The target is a DUF86 domain-containing protein from cyanobacteria (Cyanophyceae), and the sequence used here may be one domain of it. The binding site combines a proline-containing loop with neighbouring helices that carry both charged and nonpolar side chains. The binder is a 112-residue nanobody.

Target sequence: MNRDKSSLLDIFNAANRVLQFAKGMDKSVLATNEEKQSAILYQIIIIGEATKRLSPEFRSQYPEIPWKDIAGMRDILVHQYDKINATTLWDVVEKDIPELLELLNCLFPDFR

Starting nanobody: EVQLVESGGGLVQAGGSLRLSCVASGIISSRRLGAWYRQPPGNERDWVATIGRRTILYADSVKGRFTVSRDNAKNTLYLQMNSLEPEDTATYYCWDLRTRIWGQGTLVTVSS

Structure prediction before any mutation:
Amino acid sequence: MNRDKSSLLDIFNAANRVLQFAKGMDKSVLATNEEKQSAILYQIIIIGEATKRLSPEFRSQYPEIPWKDIAGMRDILVHQYDKINATTLWDVVEKDIPELLELLNCLFPDFR
Amino acid sequence: EVQLVESGGGLVQAGGSLRLSCVASGIISSRRLGAWYRQPPGNERDWVATIGRRTILYADSVKGRFTVSRDNAKNTLYLQMNSLEPEDTATYYCWDLRTRIWGQGTLVTVSS
Repeated sequence: MNRDKSSLLDIFNAANRVLQFAKGMDKSVLATNEEKQSAILYQIIIIGEATKRLSPEFRSQYPEIPWKDIAGMRDILVHQYDKINATTLWDVVEKDIPELLELLNCLFPDFR
Repeated sequence: EVQLVESGGGLVQAGGSLRLSCVASGIISSRRLGAWYRQPPGNERDWVATIGRRTILYADSVKGRFTVSRDNAKNTLYLQMNSLEPEDTATYYCWDLRTRIWGQGTLVTVSS
């Protein structure tokens, strides 16, 4: 498995873990559950790091994918002054992650 | 049914400007995410720009000349094209990230 394929698999697995960890939750429940917040944030960090490991050549083959948004999801959650915004975390869980999975499943159906 | 309709194409002199619109109908989400592509006569479809949730990316050939924006209230993506050159002559297509649908295209012709 080449490095780009391995990195894509890491993104898939981490994104699915975000959904699994958030299963059955709503915004208010997530906002008060620091264990789940930490677990989900860790997976979002994995997604960002794996995206950064994708080669420039690979990313240039799929320019319609907003790679900078994907790599930067962690940055909007963990600002330099270290406070996690629970609303932003919920938006990532509810919107960014399902969109990412749908896009990856459509464009890379055989990478699972 | 979801449809994308590009408009704003036409004939323009080199050095001129043109603004393309891509109106989406039937999309539930108000935030437009997508890309612009172009197909020069007799050539393959080339990527022009991607607008993600937080970032915008441009092909090197159009950086500094083209600007993508969106108007969420109108469900519309825009491509502002400045300093047009004859090699910008192409049919321009928008692509929607969420639905993965293409528009039918709008022709831009740049004359010397």

All structures and changes in binding described here are computed, and none is measured. Residues are numbered sequentially along each chain, without an antibody numbering scheme.

At the start, the nanobody's framework residues Y37 and W47 meet the target's loop at E64 and P63. CDR2 reaches target D69, D96 and E99, while CDR3 lies along the target helix from E99 to C106. Every replacement is made in the nanobody, and each trial is compared with the baseline, the best design up to that point.

## Trial 1: T50S, L97F and R100Q

In CDR2, T50 hydrogen-bonds to the backbone of target P63 and rests against E64 and P66. In CDR3, L97 touches target P66 and L103, and R100 forms a salt bridge with target E102 while contacting C106. With all three replaced, the design ranks far worse. No reliable bound structure emerges, so the cost cannot be divided among the smaller serine, bulkier phenylalanine and uncharged glutamine.

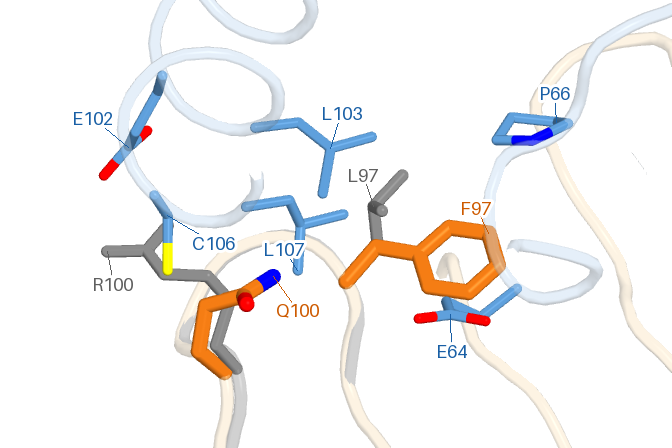
L97F and R100Q overlaid on the baseline pose near target P66, E102, L103 and C106, with old side chains gray, new ones orange and target residues blue. These views use one predicted model apiece and draw its polar contacts as dashes; the text follows the consensus of the predictions, so the two can differ.

## Trial 2: R53L

R53 in CDR2 forms salt bridges with target D96 and E99, and its backbone hydrogen-bonds to target D69. Leucine here is predicted to impair binding severely. The model cannot place the variant with confidence. Leucine has no charge to offer the acidic side chains, which suggests that the arginine is an electrostatic anchor.

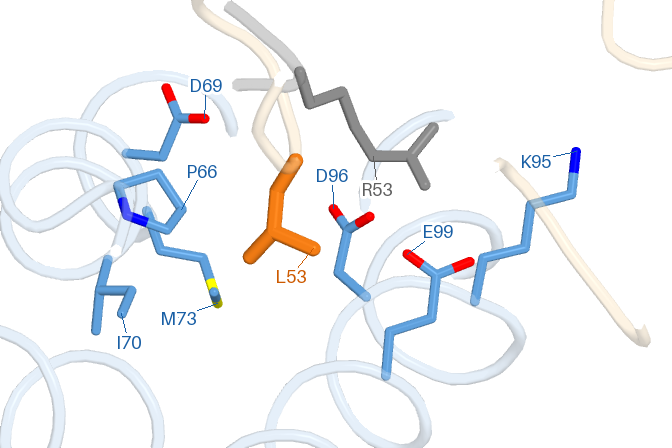
R53L near target D69, D96 and E99.

## Trial 3: R53N and L97K

Asparagine replaces the arginine that pairs with target D96 and E99, and lysine replaces the leucine against target P66 and L103. The variant scores far below the baseline, and its pose is uncertain. Either replacement could be responsible, since one removes a charge from an acidic patch and the other brings a charge to a nonpolar one.

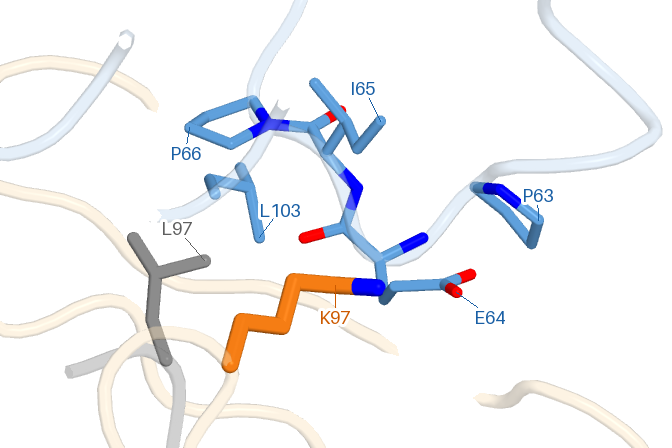
L97K overlaid on the baseline pose near target E64, P66 and L103.

## Trial 4: R100I

Isoleucine takes the place of R100, which contacts target E102 and C106. The result is expected to be a weaker binder. I100 still touches C106, but the salt bridge to E102 is gone. The pose also shifts: the nanobody's L33 gains a backbone hydrogen bond to target E99, while its T50 leaves target P66 and moves its hydrogen bond from the backbone of P63 to that of E64. The lost charge and the rearrangement may both contribute.

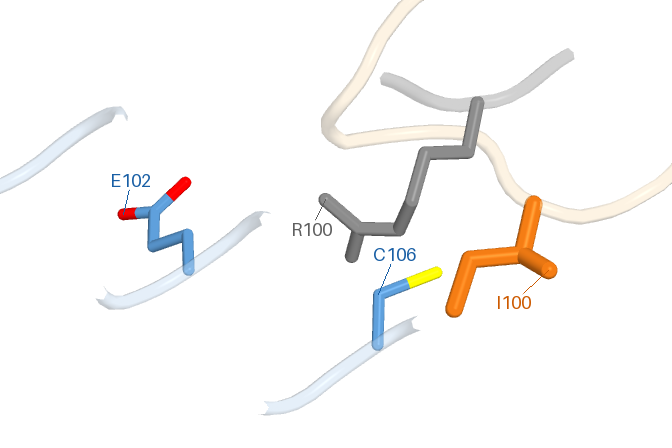
R100I beside target E102 and C106.

## Trial 5: G52H and L97Y

G52 in CDR2 only grazes target P66 and D69, and L97 sits against target P66 and L103. Putting aromatic rings at both positions gives a design that ranks far worse. There is no dependable pose to inspect, but two larger side chains near the same proline may crowd the interface.

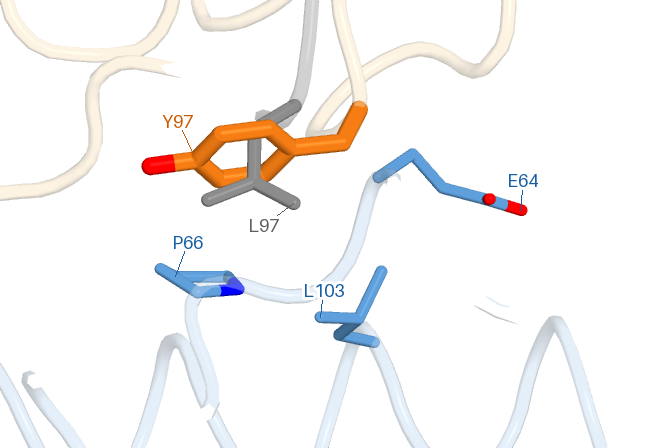
L97Y overlaid on the baseline pose near target E64, P66 and L103.

## Trial 6: T50I, G52D and R53N

All three positions are in CDR2: T50 bonds to the target's loop, G52 lies near target P66 and D69, and R53 pairs with target D96 and E99. Together the replacements are predicted to impair binding greatly, and the docking is uncertain. They remove a hydroxyl and a positive charge and add a negative charge near D69, any of which could hurt.

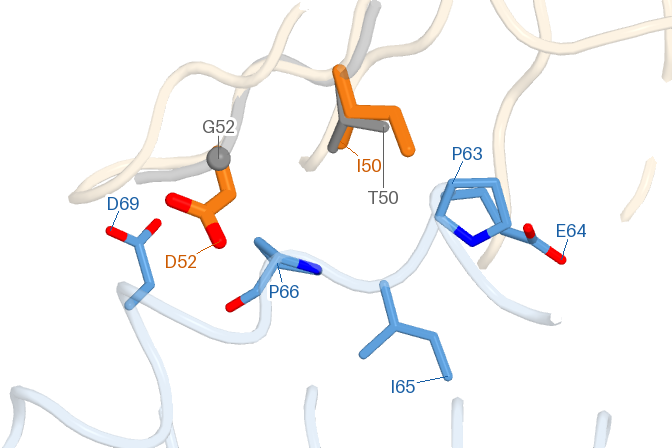
T50I and G52D overlaid on the baseline pose near target P63, E64, P66 and D69.

## Trial 7: T55S

T55 in CDR2 lies against target K68 and D69, hydrogen-bonding to D69 through both backbone and side chain. The serine version ranks better and becomes the baseline. S55 keeps the hydrogen bonds and the K68 contact but packs less against D69, and the nanobody's L57 comes away from K68. The contacts do not explain the gain, though they suggest that the hydroxyl is enough here without threonine's methyl group.

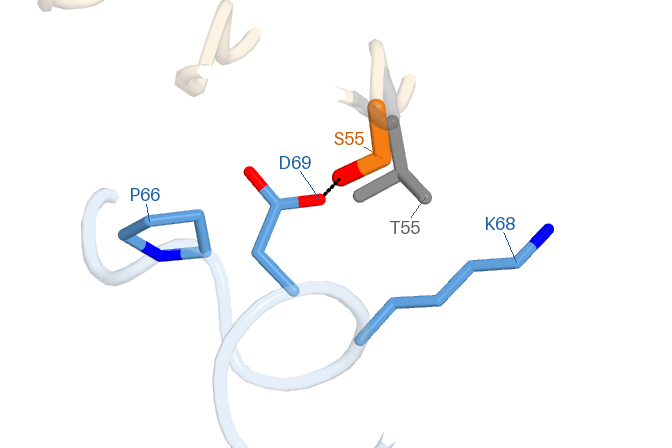
T55S near target P66, K68 and D69.

## Trial 8: S55T and L97W

Threonine returns at position 55, which bonds to target D69, and tryptophan replaces the leucine against target P66 and L103. This combination scores far below the baseline and has no convincing pose. The variant is simply the starting design with L97W, so the loss of a defined pose points to tryptophan, probably too large for this spot.

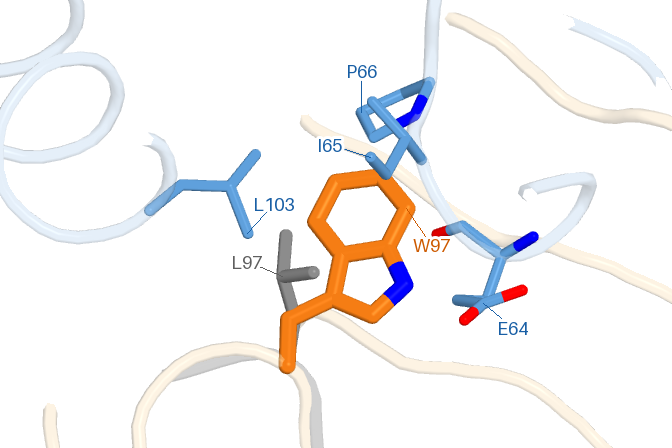
L97W overlaid on the baseline pose near target E64, P66 and L103.

## Trial 9: R100S

In the current baseline, R100 touches target C106 but shows no salt bridge to E102. With serine there, the nanobody is expected to be a much weaker binder. S100 still contacts C106, so the contacts leave the drop unexplained. Losing a positive charge near an acidic surface is one possibility in this background.

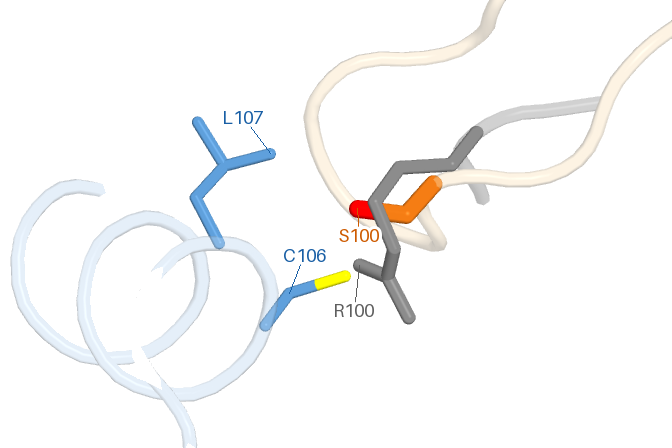
R100S beside target C106 and L107.

## Trial 10: L33F and L57I

L33 in CDR1 only brushes target E99, and L57 in CDR2 has no persistent contact. The pair of replacements is predicted to improve binding, and both are carried forward. F33 reaches target P66, E99 and L103, and I57 settles against target E64 and P66. Fuller coverage of the nonpolar surface around P66 and L103 is the likely benefit, though neither replacement is tested alone.

The pose shifts too. The nanobody's T50 now bonds to the backbone of target E64 instead of P63, and its W47 gains contact with E64. Its R53 loses the backbone bond to target D69 and moves close to the like-charged K95.

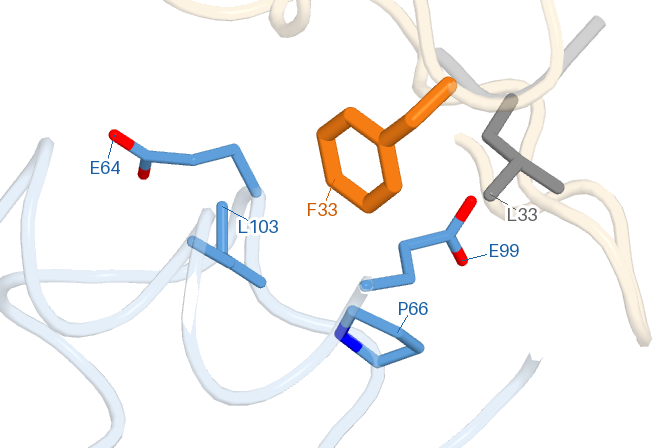
L33F near target P66, E99 and L103.

## Trial 11: T50G and R53Y

T50 holds the backbone of target E64, while R53 forms a salt bridge with target D96 and lies against K95. The new design ranks far worse, with no trustworthy pose. Any relief of repulsion from K95 seems to be outweighed by losing the salt bridge, the threonine's hydrogen bond or both.

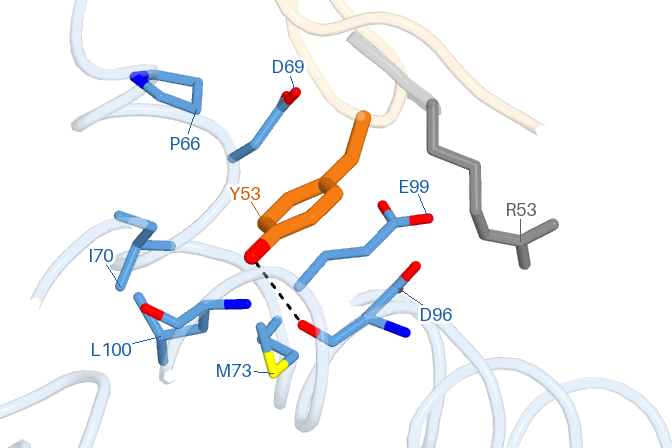
R53Y near target D69, D96 and E99.

## Trial 12: R32V, R53Y and S55H

R32 in CDR1 makes only glancing contact with target K95 and E99, R53 pairs with target D96, and S55 bonds to target D69. The triple replacement scores far below the baseline. In a shifted pose, V32 has no lasting contact, Y53 lies on target D69 and D96, and both Y53 and H55 hydrogen-bond to D69. These neutral contacts apparently cannot make up for the missing salt bridge and the loss of I57's contact with target P66.

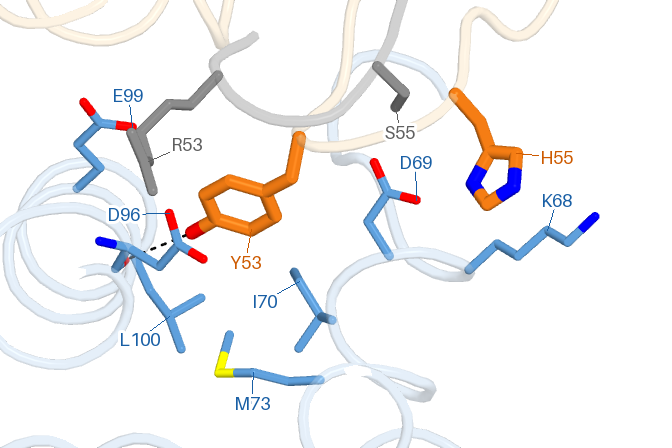
R53Y and S55H near target K68, D69 and D96.

## Trial 13: R32L and R54T

R32 is at the margin of the interface, whereas R54 in CDR2 touches target I76 and forms a salt bridge with D96. Replacing both is predicted to impair binding. L32 contacts target I70, E99 and L100, with a backbone bond to E99, and T54 hydrogen-bonds to target D69. However, position 54 no longer pairs with D96, and the nanobody's Y37 loses its hydrogen bond to target E64. Those losses may outweigh the added packing.

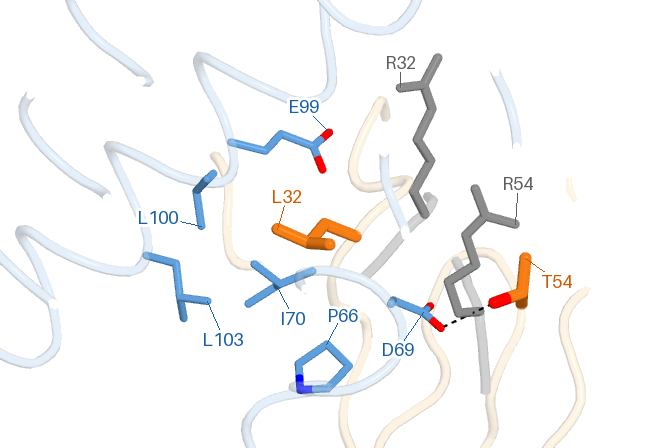
R54T and R32L near target D69, I70, E99 and L100, with the old binder laid onto the new pose.

## Trial 14: R54H and L97F

Histidine replaces the arginine against target I76 and D96, and phenylalanine replaces L97, which now touches target E102, L103 and C106. The variant ranks far worse and cannot be placed reliably. Histidine is shorter than arginine and mostly neutral, making it a poor partner for D96, though its effect is not separated from that of L97F.

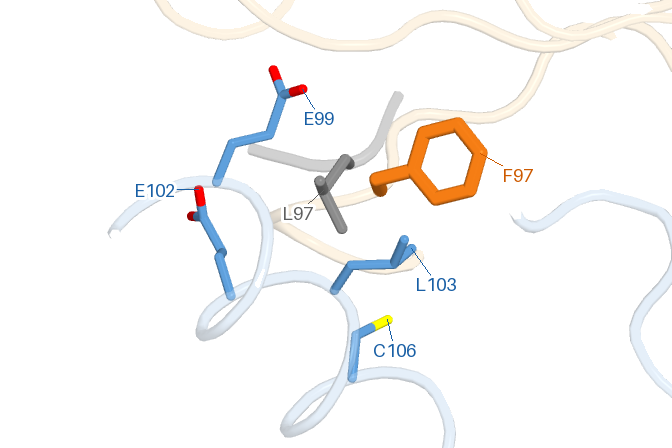
L97F overlaid on the baseline pose near target E102, L103 and C106.

## Trial 15: R54H and S55D

These neighbours in CDR2 both engage target aspartates: R54 pairs with D96 and S55 bonds to D69. The changed nanobody is expected to be a far weaker binder, and its pose is unresolved. Removing a positive charge and placing a carboxylate beside D69 probably makes CDR2 a poor match for this acidic surface.

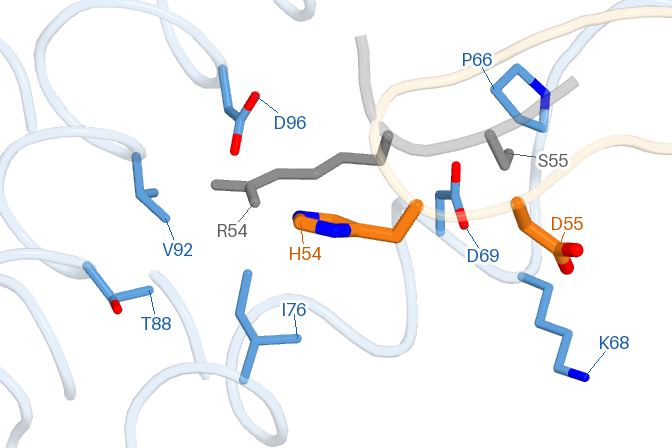
R54H and S55D near target D69, I76 and D96.

## Trial 16: R32Y, R53L and I57S

R32 skims target K95 and E99, R53 pairs with target D96, and I57 covers target E64 and P66. This design scores far below the baseline. The pose shifts, with Y32 touching target E99 and L53 lying against target D69 and D96. S57 makes no consistent contact, and the nanobody's W95 leaves target C106. The likely costs are the lost salt bridge and thinner nonpolar packing.

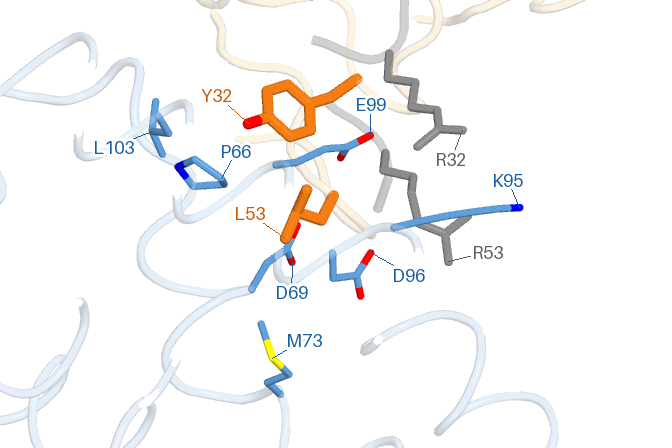
R53L and R32Y near target D69, K95, D96 and E99.

## Trial 17: G52T, L97F and R100S

G52 has no regular contact in this baseline, L97 rests on target E102, L103 and C106, and R100 touches target C106. The three replacements together rank better and are kept. T52 meets target P66, F97 spreads across target L103, C106 and L107, and S100 only just reaches C106.

Added nonpolar contact is a plausible reason, but no single replacement can take the credit. R100S ranks far worse alone in trial 9, as do the earlier combinations containing L97F, so their effects appear to depend on the surrounding residues and the pose.

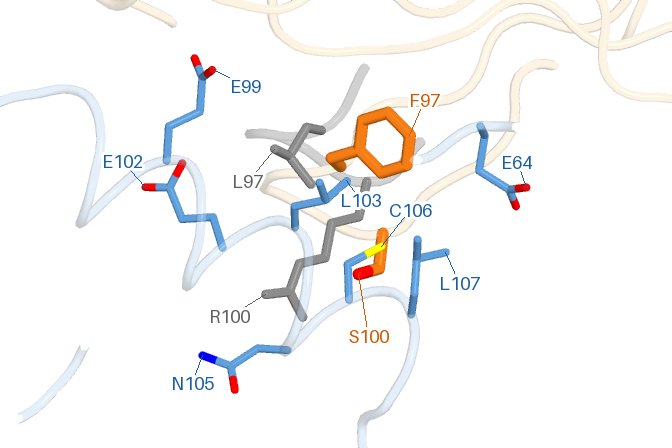
L97F and R100S near target E102, L103, C106 and L107.

## The final design

The best design overall comes from trial 17 and carries L33F, G52T, T55S, L57I, L97F and R100S. It ranks far better than the starting nanobody, and its interface is predicted with confidence.

Final nanobody: EVQLVESGGGLVQAGGSLRLSCVASGIISSRRFGAWYRQPPGNERDWVATITRRSIIYADSVKGRFTVSRDNAKNTLYLQMNSLEPEDTATYYCWDFRTSIWGQGTLVTVSS

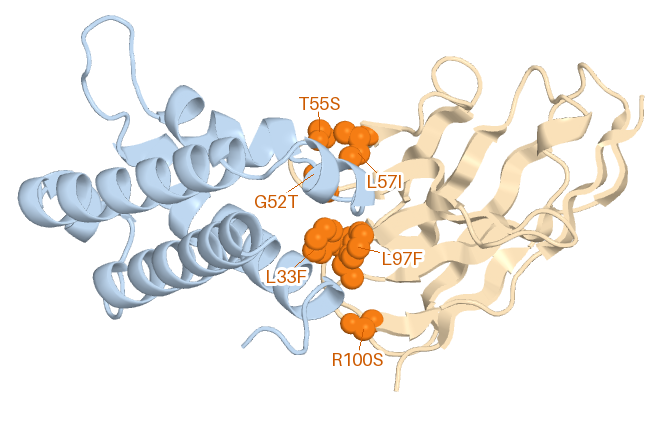
The final complex, with the target pale blue, the nanobody pale orange and side chains that differ from the start shown as orange spheres.

The predictions favor a binder that meets this target's acidic residues with positive charge. The nanobody's R53 and R54 both pair with target D96, and its R98 pairs with target E102. Every variant lacking R53 or R54 ranks worse, although only R53 is replaced alone. Neutral polar groups suit the remaining polar contacts: Y37 and T50 bond to target E64, and a small hydroxyl at position 55 bonds to target D69.

They also favor nonpolar coverage of target P66, L103, C106 and L107. The nanobody supplies this with the β-branched T52 and I57 against the proline and the aromatic F33, W95 and F97 along the helix, while its W47 covers target P63 and E64.

The main things to avoid are removing the CDR2 arginines and putting tryptophan at position 97. Evidence from combined replacements also argues, less firmly, against acidic residues near target D69, lysine or tyrosine at position 97, and changes to T50. Position 100 calls for care, since the predictions accept serine there only alongside other changes.